Target, riboflavin kinase: MIHKLPIYVSGEIVRGFGRGSKELGIPTANFSLDVVKSLPESLQTGVYYGWAKVNDSEVYKMVLSVGWNPFYNNKEKSLETHIMHKFNCDLYGRTLRICIVGYLRPEQNFKSLDDLIKAIKSDIEAATTLLDEAENQKLQHAPFFSTKH

Starting nanobody, numbered sequentially: EVQLVESGGGLVQPGGSLRLSCAASGFTSDYYYTAWFRQAPGKEREGVSGIDSDGDDIYYADSVKGRFTISSDNAKNTVYLQMNSLRPEDTAVYYCARSEGYYYGKYPPLEDFYWGKGTLVTVSS

The two are predicted to dock like this:
Amino acid sequence: MIHKLPIYVSGEIVRGFGRGSKELGIPTANFSLDVVKSLPESLQTGVYYGWAKVNDSEVYKMVLSVGWNPFYNNKEKSLETHIMHKFNCDLYGRTLRICIVGYLRPEQNFKSLDDLIKAIKSDIEAATTLLDEAENQKLQHAPFFSTKH
Amino acid sequence: EVQLVESGGGLVQPGGSLRLSCAASGFTSDYYYTAWFRQAPGKEREGVSGIDSDGDDIYYADSVKGRFTISSDNAKNTVYLQMNSLRPEDTAVYYCARSEGYYYGKYPPLEDFYWGKGTLVTVSS
Repeated sequence: MIHKLPIYVSGEIVRGFGRGSKELGIPTANFSLDVVKSLPESLQTGVYYGWAKVNDSEVYKMVLSVGWNPFYNNKEKSLETHIMHKFNCDLYGRTLRICIVGYLRPEQNFKSLDDLIKAIKSDIEAATTLLDEAENQKLQHAPFFSTKH
Repeated sequence: EVQLVESGGGLVQPGGSLRLSCAASGFTSDYYYTAWFRQAPGKEREGVSGIDSDGDDIYYADSVKGRFTISSDNAKNTVYLQMNSLRPEDTAVYYCARSEGYYYGKYPPLEDFYWGKGTLVTVSS
């Protein structure tokens, strides 16, 4: 059973590296464990698409990986946010706001680096297309993103 | 066949040190994640530390930060856990585990780990 979307999450960015972020050379924007614990327990693991804002930035497209934390015996989730924008600075310590709009696919482990990169590129293409749909475009303008003027 | 062989466990007094080794063989991927877990009697297994094959993605549980150091020697296909300032609550069977392949998120899934048989660490006065 898939949890009801969209989901809105806000919190401070902590450092996090997934393999995809490392290979793309783009820092990921991840939440603290306390923020992750506040998510619905019914949120399925997998790859999602949505909107992201850092501090007072524009709202950008994003891809989100939701997985389990193996060090907590799969009792805690882990989130890895890939924002489709290159920031000119380290994001650590800034406020991240995301809107999780939809589900793309299950998590997958890959035999080669090339296969991982192909999957990431496919996720970005799919997310871009889905987020350009009128219904999903409206969510980037949600009041959730309109604070701190 | 894949194998993970832990060694270096034993009896040590509180405040002492041990170095655990995990020798791996039979794994074929050029990317992998190796982790130490532990299980004390009557408790759930818990994660202790982990390191990826590049040495860049390192994890420590809060209970061991500053006391334990994970490292790897890829030429020997061996991962080490240096345990300093040992406490009685560190008493457990320590398991080495390894996941192969490239994962998208922050960590490999728990079900993808191969497990060693463990090595006993006893911290007792």

All structures and effects on binding described here are predicted by a model, not measured in a laboratory.

## Candidate 1

Problem: What do Y33G, D56L and Y107V, one swap in each CDR, do to the starting design?

Solution: They are predicted to be strongly deleterious. They remove a salt bridge to target Lys22 and two rings resting on target Phe71. No reliable pose emerges, so the loss cannot be traced further.

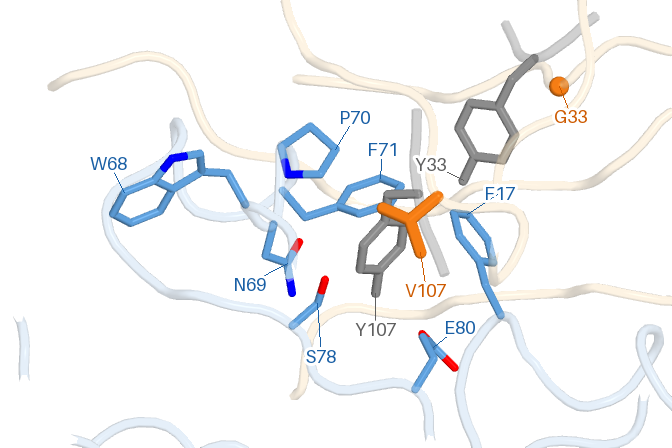
Y107V and Y33G near target Pro70 and Phe71, with old side chains gray, new ones orange and target residues blue. Here and below, any dashes link polar atoms that lie close in one sampled model; the discussion ignores those that don't recur across predictions.

## Candidate 2

Problem: How does Y107L in CDR3 fare alone?

Solution: It ranks worse. Leucine keeps target Pro70 and Phe71 and reaches Phe17, but gives up Asn69 and Ser78. The broader tyrosine probably covers this surface better.

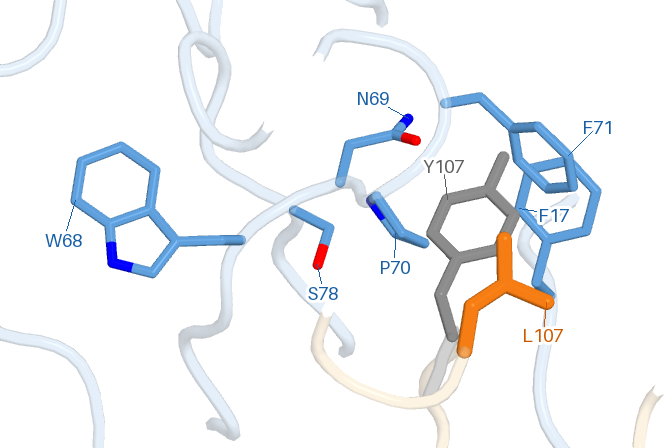
Y107L beside target Phe17, Pro70 and Phe71.

## Candidate 3

Problem: What about Y31F in CDR1 with Y107K and F113L in CDR3?

Solution: The set underperforms in silico. Binder Phe31 adds contacts and Lys107 pairs with target Glu80, but binder Leu113 only grazes target Pro70. Several contacts with target Phe71 also vanish, which may outweigh the gains.

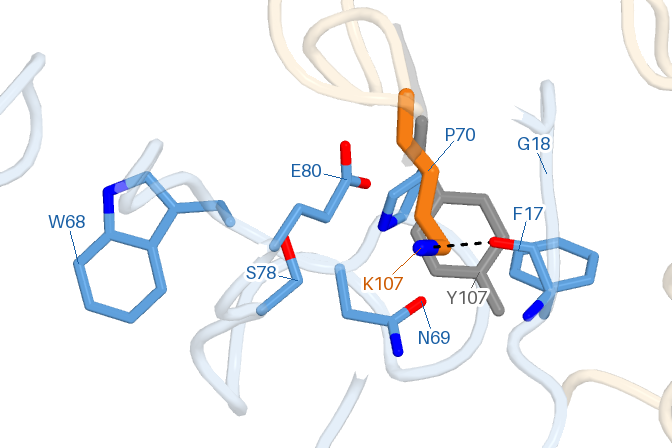
Y107K near target Phe17, Pro70 and Glu80.

## Candidate 4

Problem: What happens when Y59R puts a charge in CDR2?

Solution: The swap is predicted to impair binding. Arginine still lies against target Phe71, but binder Tyr33 and Ala35 lose that ring, and binder Glu44 loses its salt bridge to target Lys75. Tyrosine may help seat the neighboring contacts.

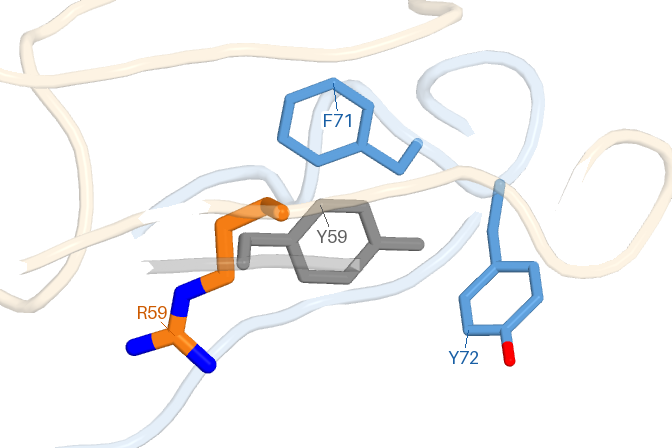
Y59R beside target Phe71 and Tyr72.

## Candidate 5

Problem: What happens when D57N removes a charge from CDR2?

Solution: The swap is predicted to improve binding and joins the incumbent. Aspartate scarcely reaches target Phe17, whereas asparagine packs against it, plausibly because a neutral amide sheds water more easily. Framework Phe37 and Arg45 also gain contacts with target Phe71 and Asn73, respectively.

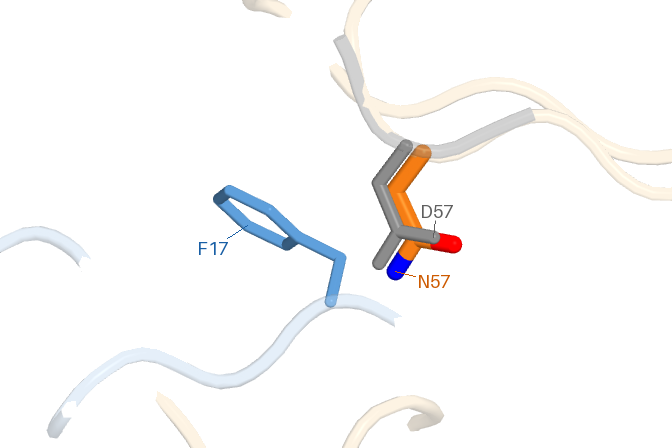
D57N beside target Phe17.

## Candidate 6

Problem: How does the new incumbent respond to F113I in CDR3?

Solution: The candidate ranks far worse. Phenylalanine rests on target Pro70, which isoleucine hardly reaches, and framework links to target Asn73 and Lys75 disappear. Aromatic faces pair well with proline, which may explain the preference.

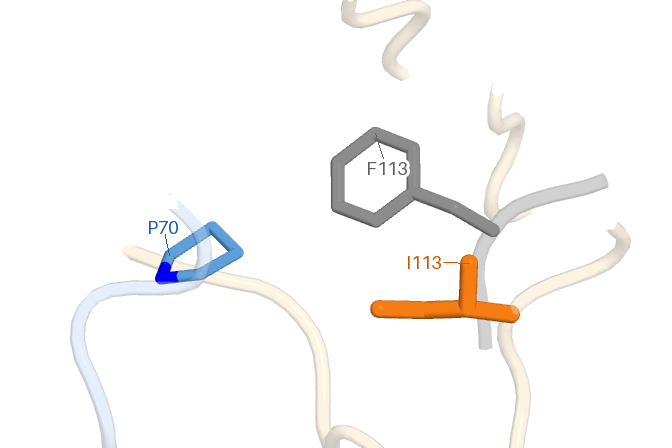
F113I beside target Pro70.

## Candidate 7

Problem: What comes of Y59I in CDR2 with Y103Q and Y104Q in CDR3?

Solution: The calculation disfavors them. Binder Ile59 keeps target Phe71, but binder Gln103 loses the hydrogen bond to target Asn109. Binder Gln104 bonds to target Arg105 while leaving Val47, Val63, Ser65 and His82, perhaps underfilling that pocket.

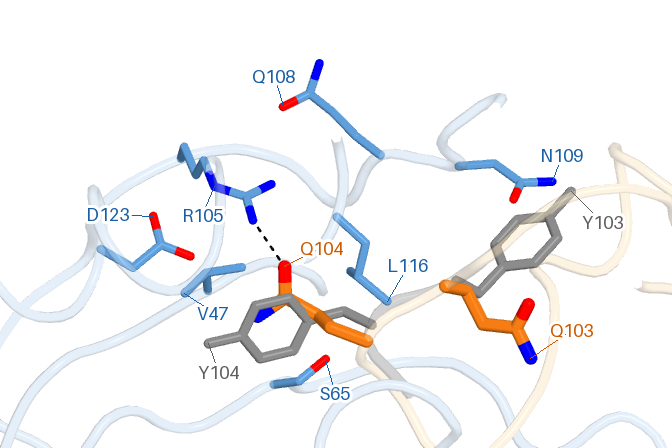
Y104Q and Y103Q near target Val47, Arg105 and Asn109.

## Candidate 8

Problem: What is the effect of Y33K in CDR1?

Solution: It is predicted to be highly deleterious. Tyrosine meets target Phe71, while lysine lies against target Phe17 instead. This lone swap suggests that the contact between the rings matters.

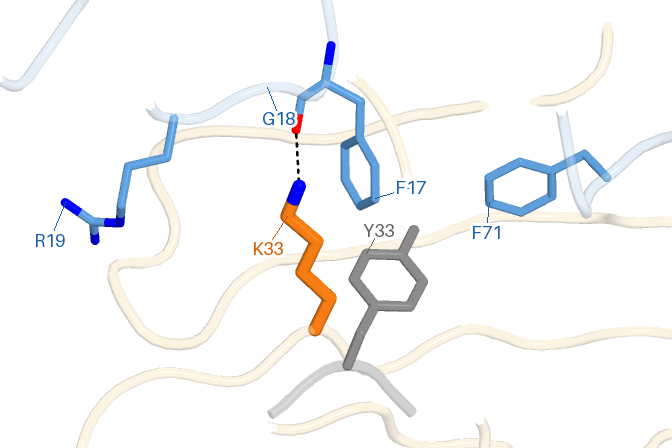
Y33K near target Phe17 and Phe71.

## Candidate 9

Problem: How do A35Y in CDR1 and Y104E and G105R in CDR3 fare?

Solution: They underperform badly in silico. Binder Tyr35 adds target Phe17, and the new charges pair with target Arg105 and Glu107. However, binder Glu104 abandons tyrosine's pocket contacts and approaches target Asp123, where like charges may repel.

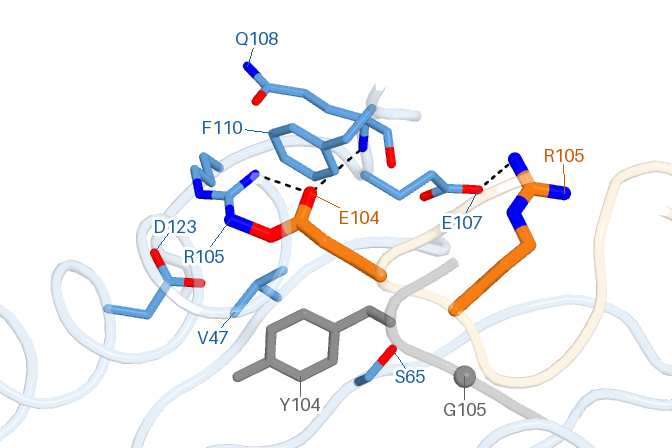
Y104E and G105R near target Arg105, Glu107 and Asp123.

## Candidate 10

Problem: What about Y104R, together with Y31F and the reversion N57D?

Solution: This candidate ranks worse. Binder Arg104 forms a salt bridge with target Asp123 and hydrogen bonds with Ser65 and His82. Its companions forfeit a hydrogen bond to target Arg19 and packing against Phe17, so arginine's own effect is unclear.

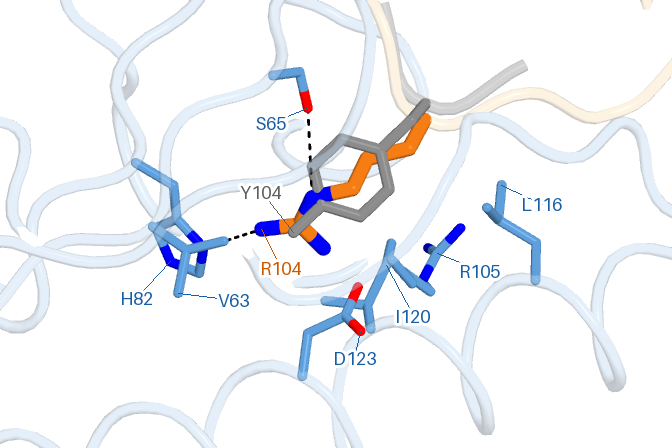
Y104R among target Ser65, His82 and Asp123.

## Candidate 11

Problem: What follows from Y31D, D52N and Y107L, spread across the CDRs?

Solution: The calculation strongly disfavors them. Binder Asp31 gains a salt bridge to target Arg19, while position 52 has no lasting contact either way. Binder Leu107 again loses target Asn69, and the framework contacts gained with D57N disappear.

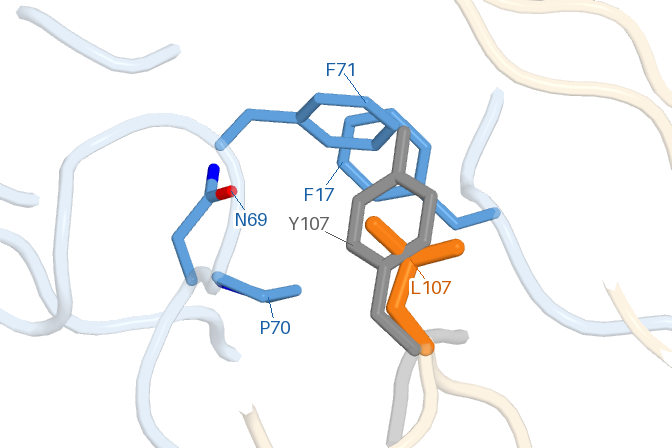
Y107L near target Phe17, Asn69 and Phe71.

## Candidate 12

Problem: How does CDR3 respond to G101P, Y104V and Y107K?

Solution: The trio is predicted to impair binding severely. The tyrosines serving the target's Val47 pocket and Phe71 loop are both gone, and proline may constrain the backbone. The new contacts are unknown because the binder cannot be placed reliably.

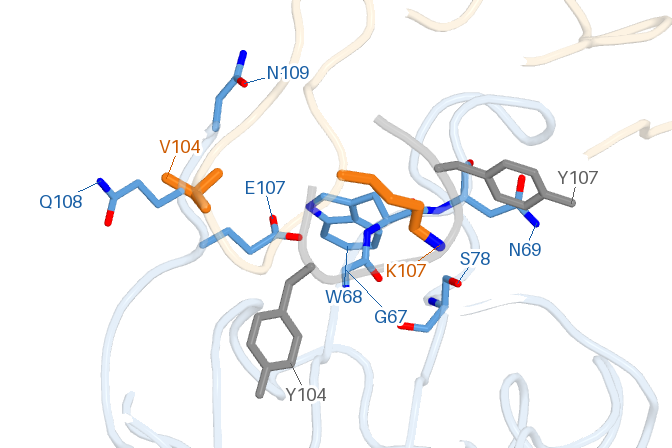
Y104V and Y107K, overlaid on the incumbent's pose, near target Asn69, Ser78 and Glu107.

## Candidate 13

Problem: What do D56W in CDR2 and G101T and L110K in CDR3 bring?

Solution: They underperform in silico. Binder Trp56 trades a salt bridge with target Lys22 for contact with Phe17, while binder Lys110 keeps leucine's neighbors. Binder Thr101 touches target Asn109, but nearby backbone hydrogen bonds to that residue break, possibly a costly exchange.

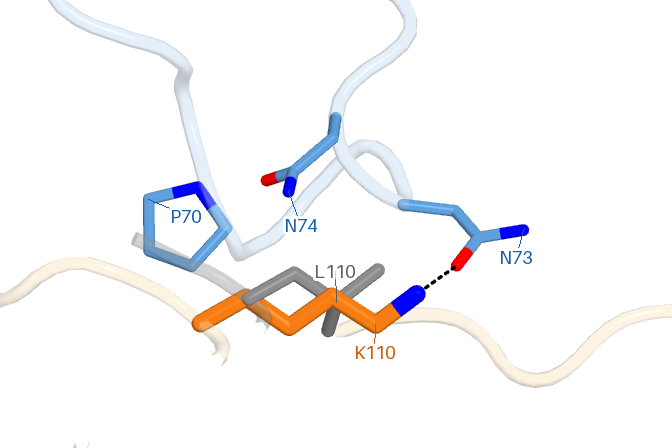
L110K beside target Pro70, Asn73 and Asn74.

## Candidate 14

Problem: Where do Y31T, N57Y and Y103F, one per CDR, rank?

Solution: They rank far worse than the incumbent. Binder Tyr57 adds a hydrogen bond to the backbone of target Gly18. The other swaps lose hydrogen bonds and packing with target Arg19 and Asn109, though no single cause is isolated.

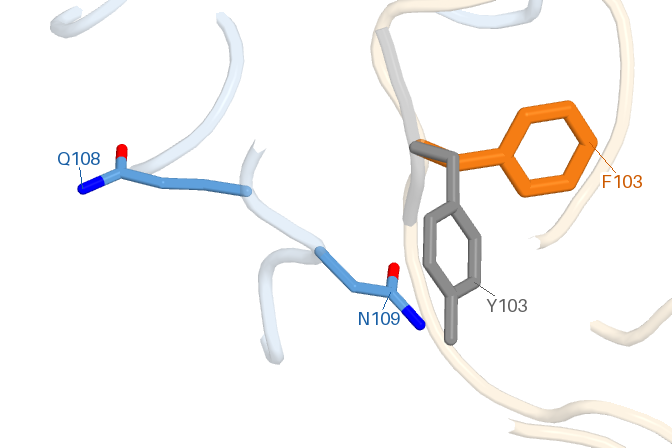
Y103F beside target Gln108 and Asn109.

## Candidate 15

Problem: What results from Y33S, G50P and G105N, again one per CDR?

Solution: They are heavily disfavored by the calculation. Binder Ser33 loses target Phe71, although the new proline meets it. Binder Asn105 bonds to target Ser65 and Ser78, but neighboring residues lose target His82, Asn69 and Asn74, suggesting that CDR3 shifts.

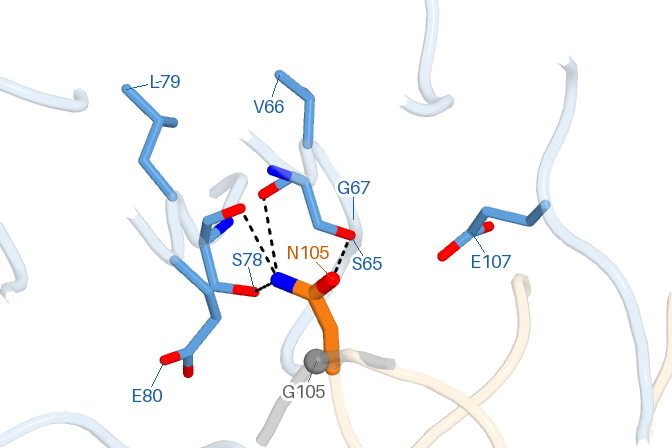
G105N near target Ser65, Ser78 and Glu80.

## Candidate 16

Problem: How do Y103F, Y104L and P108A in CDR3 fare?

Solution: They outperform the incumbent in silico and are kept. Binder Phe103 gives up a hydrogen bond but packs against target Gln108 as well as Asn109. Binder Leu104 retains target Val47, Ser65, His82 and Ile120, suggesting that this pocket needs no ring. Position 108 still only brushes target Pro70, and the backbone of binder Gly105 gains a hydrogen bond to target Ser65. The credit belongs to the set.

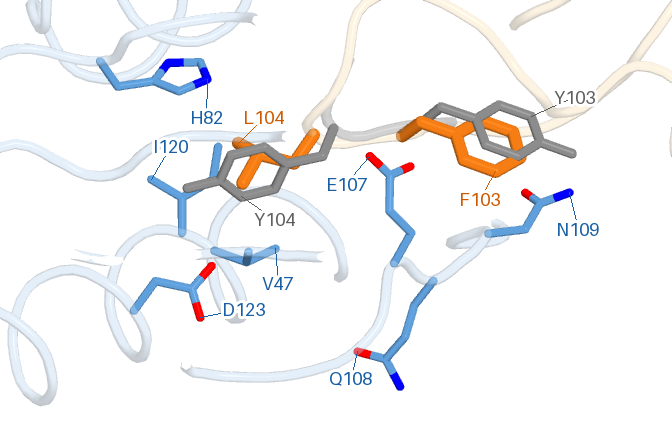
Y104L and Y103F near target Val47, His82, Gln108 and Asn109.

## What the predictions favor

The best design carries D57N, Y103F, Y104L and P108A: EVQLVESGGGLVQPGGSLRLSCAASGFTSDYYYTAWFRQAPGKEREGVSGIDSDGDNIYYADSVKGRFTISSDNAKNTVYLQMNSLRPEDTAVYYCARSEGYFLGKYAPLEDFYWGKGTLVTVSS

It ranks far better than the start, with moderate confidence in its predicted interface.

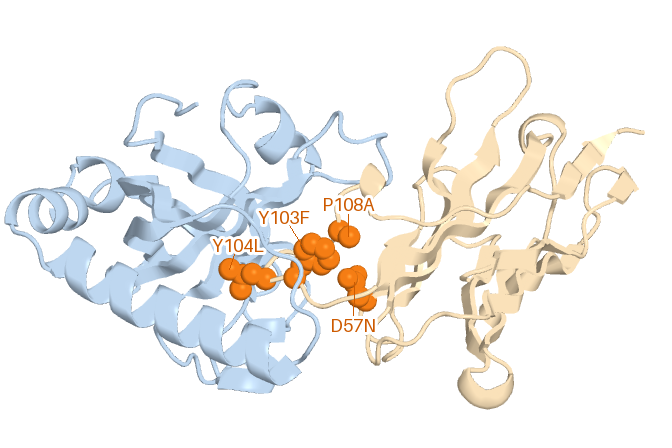
The final complex, with the target pale blue, the binder pale orange and the changed side chains as orange spheres.

The predictions favor aromatic side chains around target Pro70 and Phe71: binder Tyr33, Tyr59, Tyr107 and Phe113 each outrank the replacement tried alone. Beside target Phe17, they prefer neutral asparagine to aspartate at binder position 57.

Combined swaps suggest, less firmly, hydrophobic side chains at binder positions 103 and 104, and glycine at 105. The best design also keeps CDR3 backbone bonds to target Asn109 and Phe110, and acidic partners for target Arg19, Lys22 and Lys75.

The calculations discourage stripping rings from the aromatic cluster, along with every tested combination that puts glutamine or a charge at binder position 104. New salt bridges and hydrogen bonds generally do not appear to repay lost packing on this target.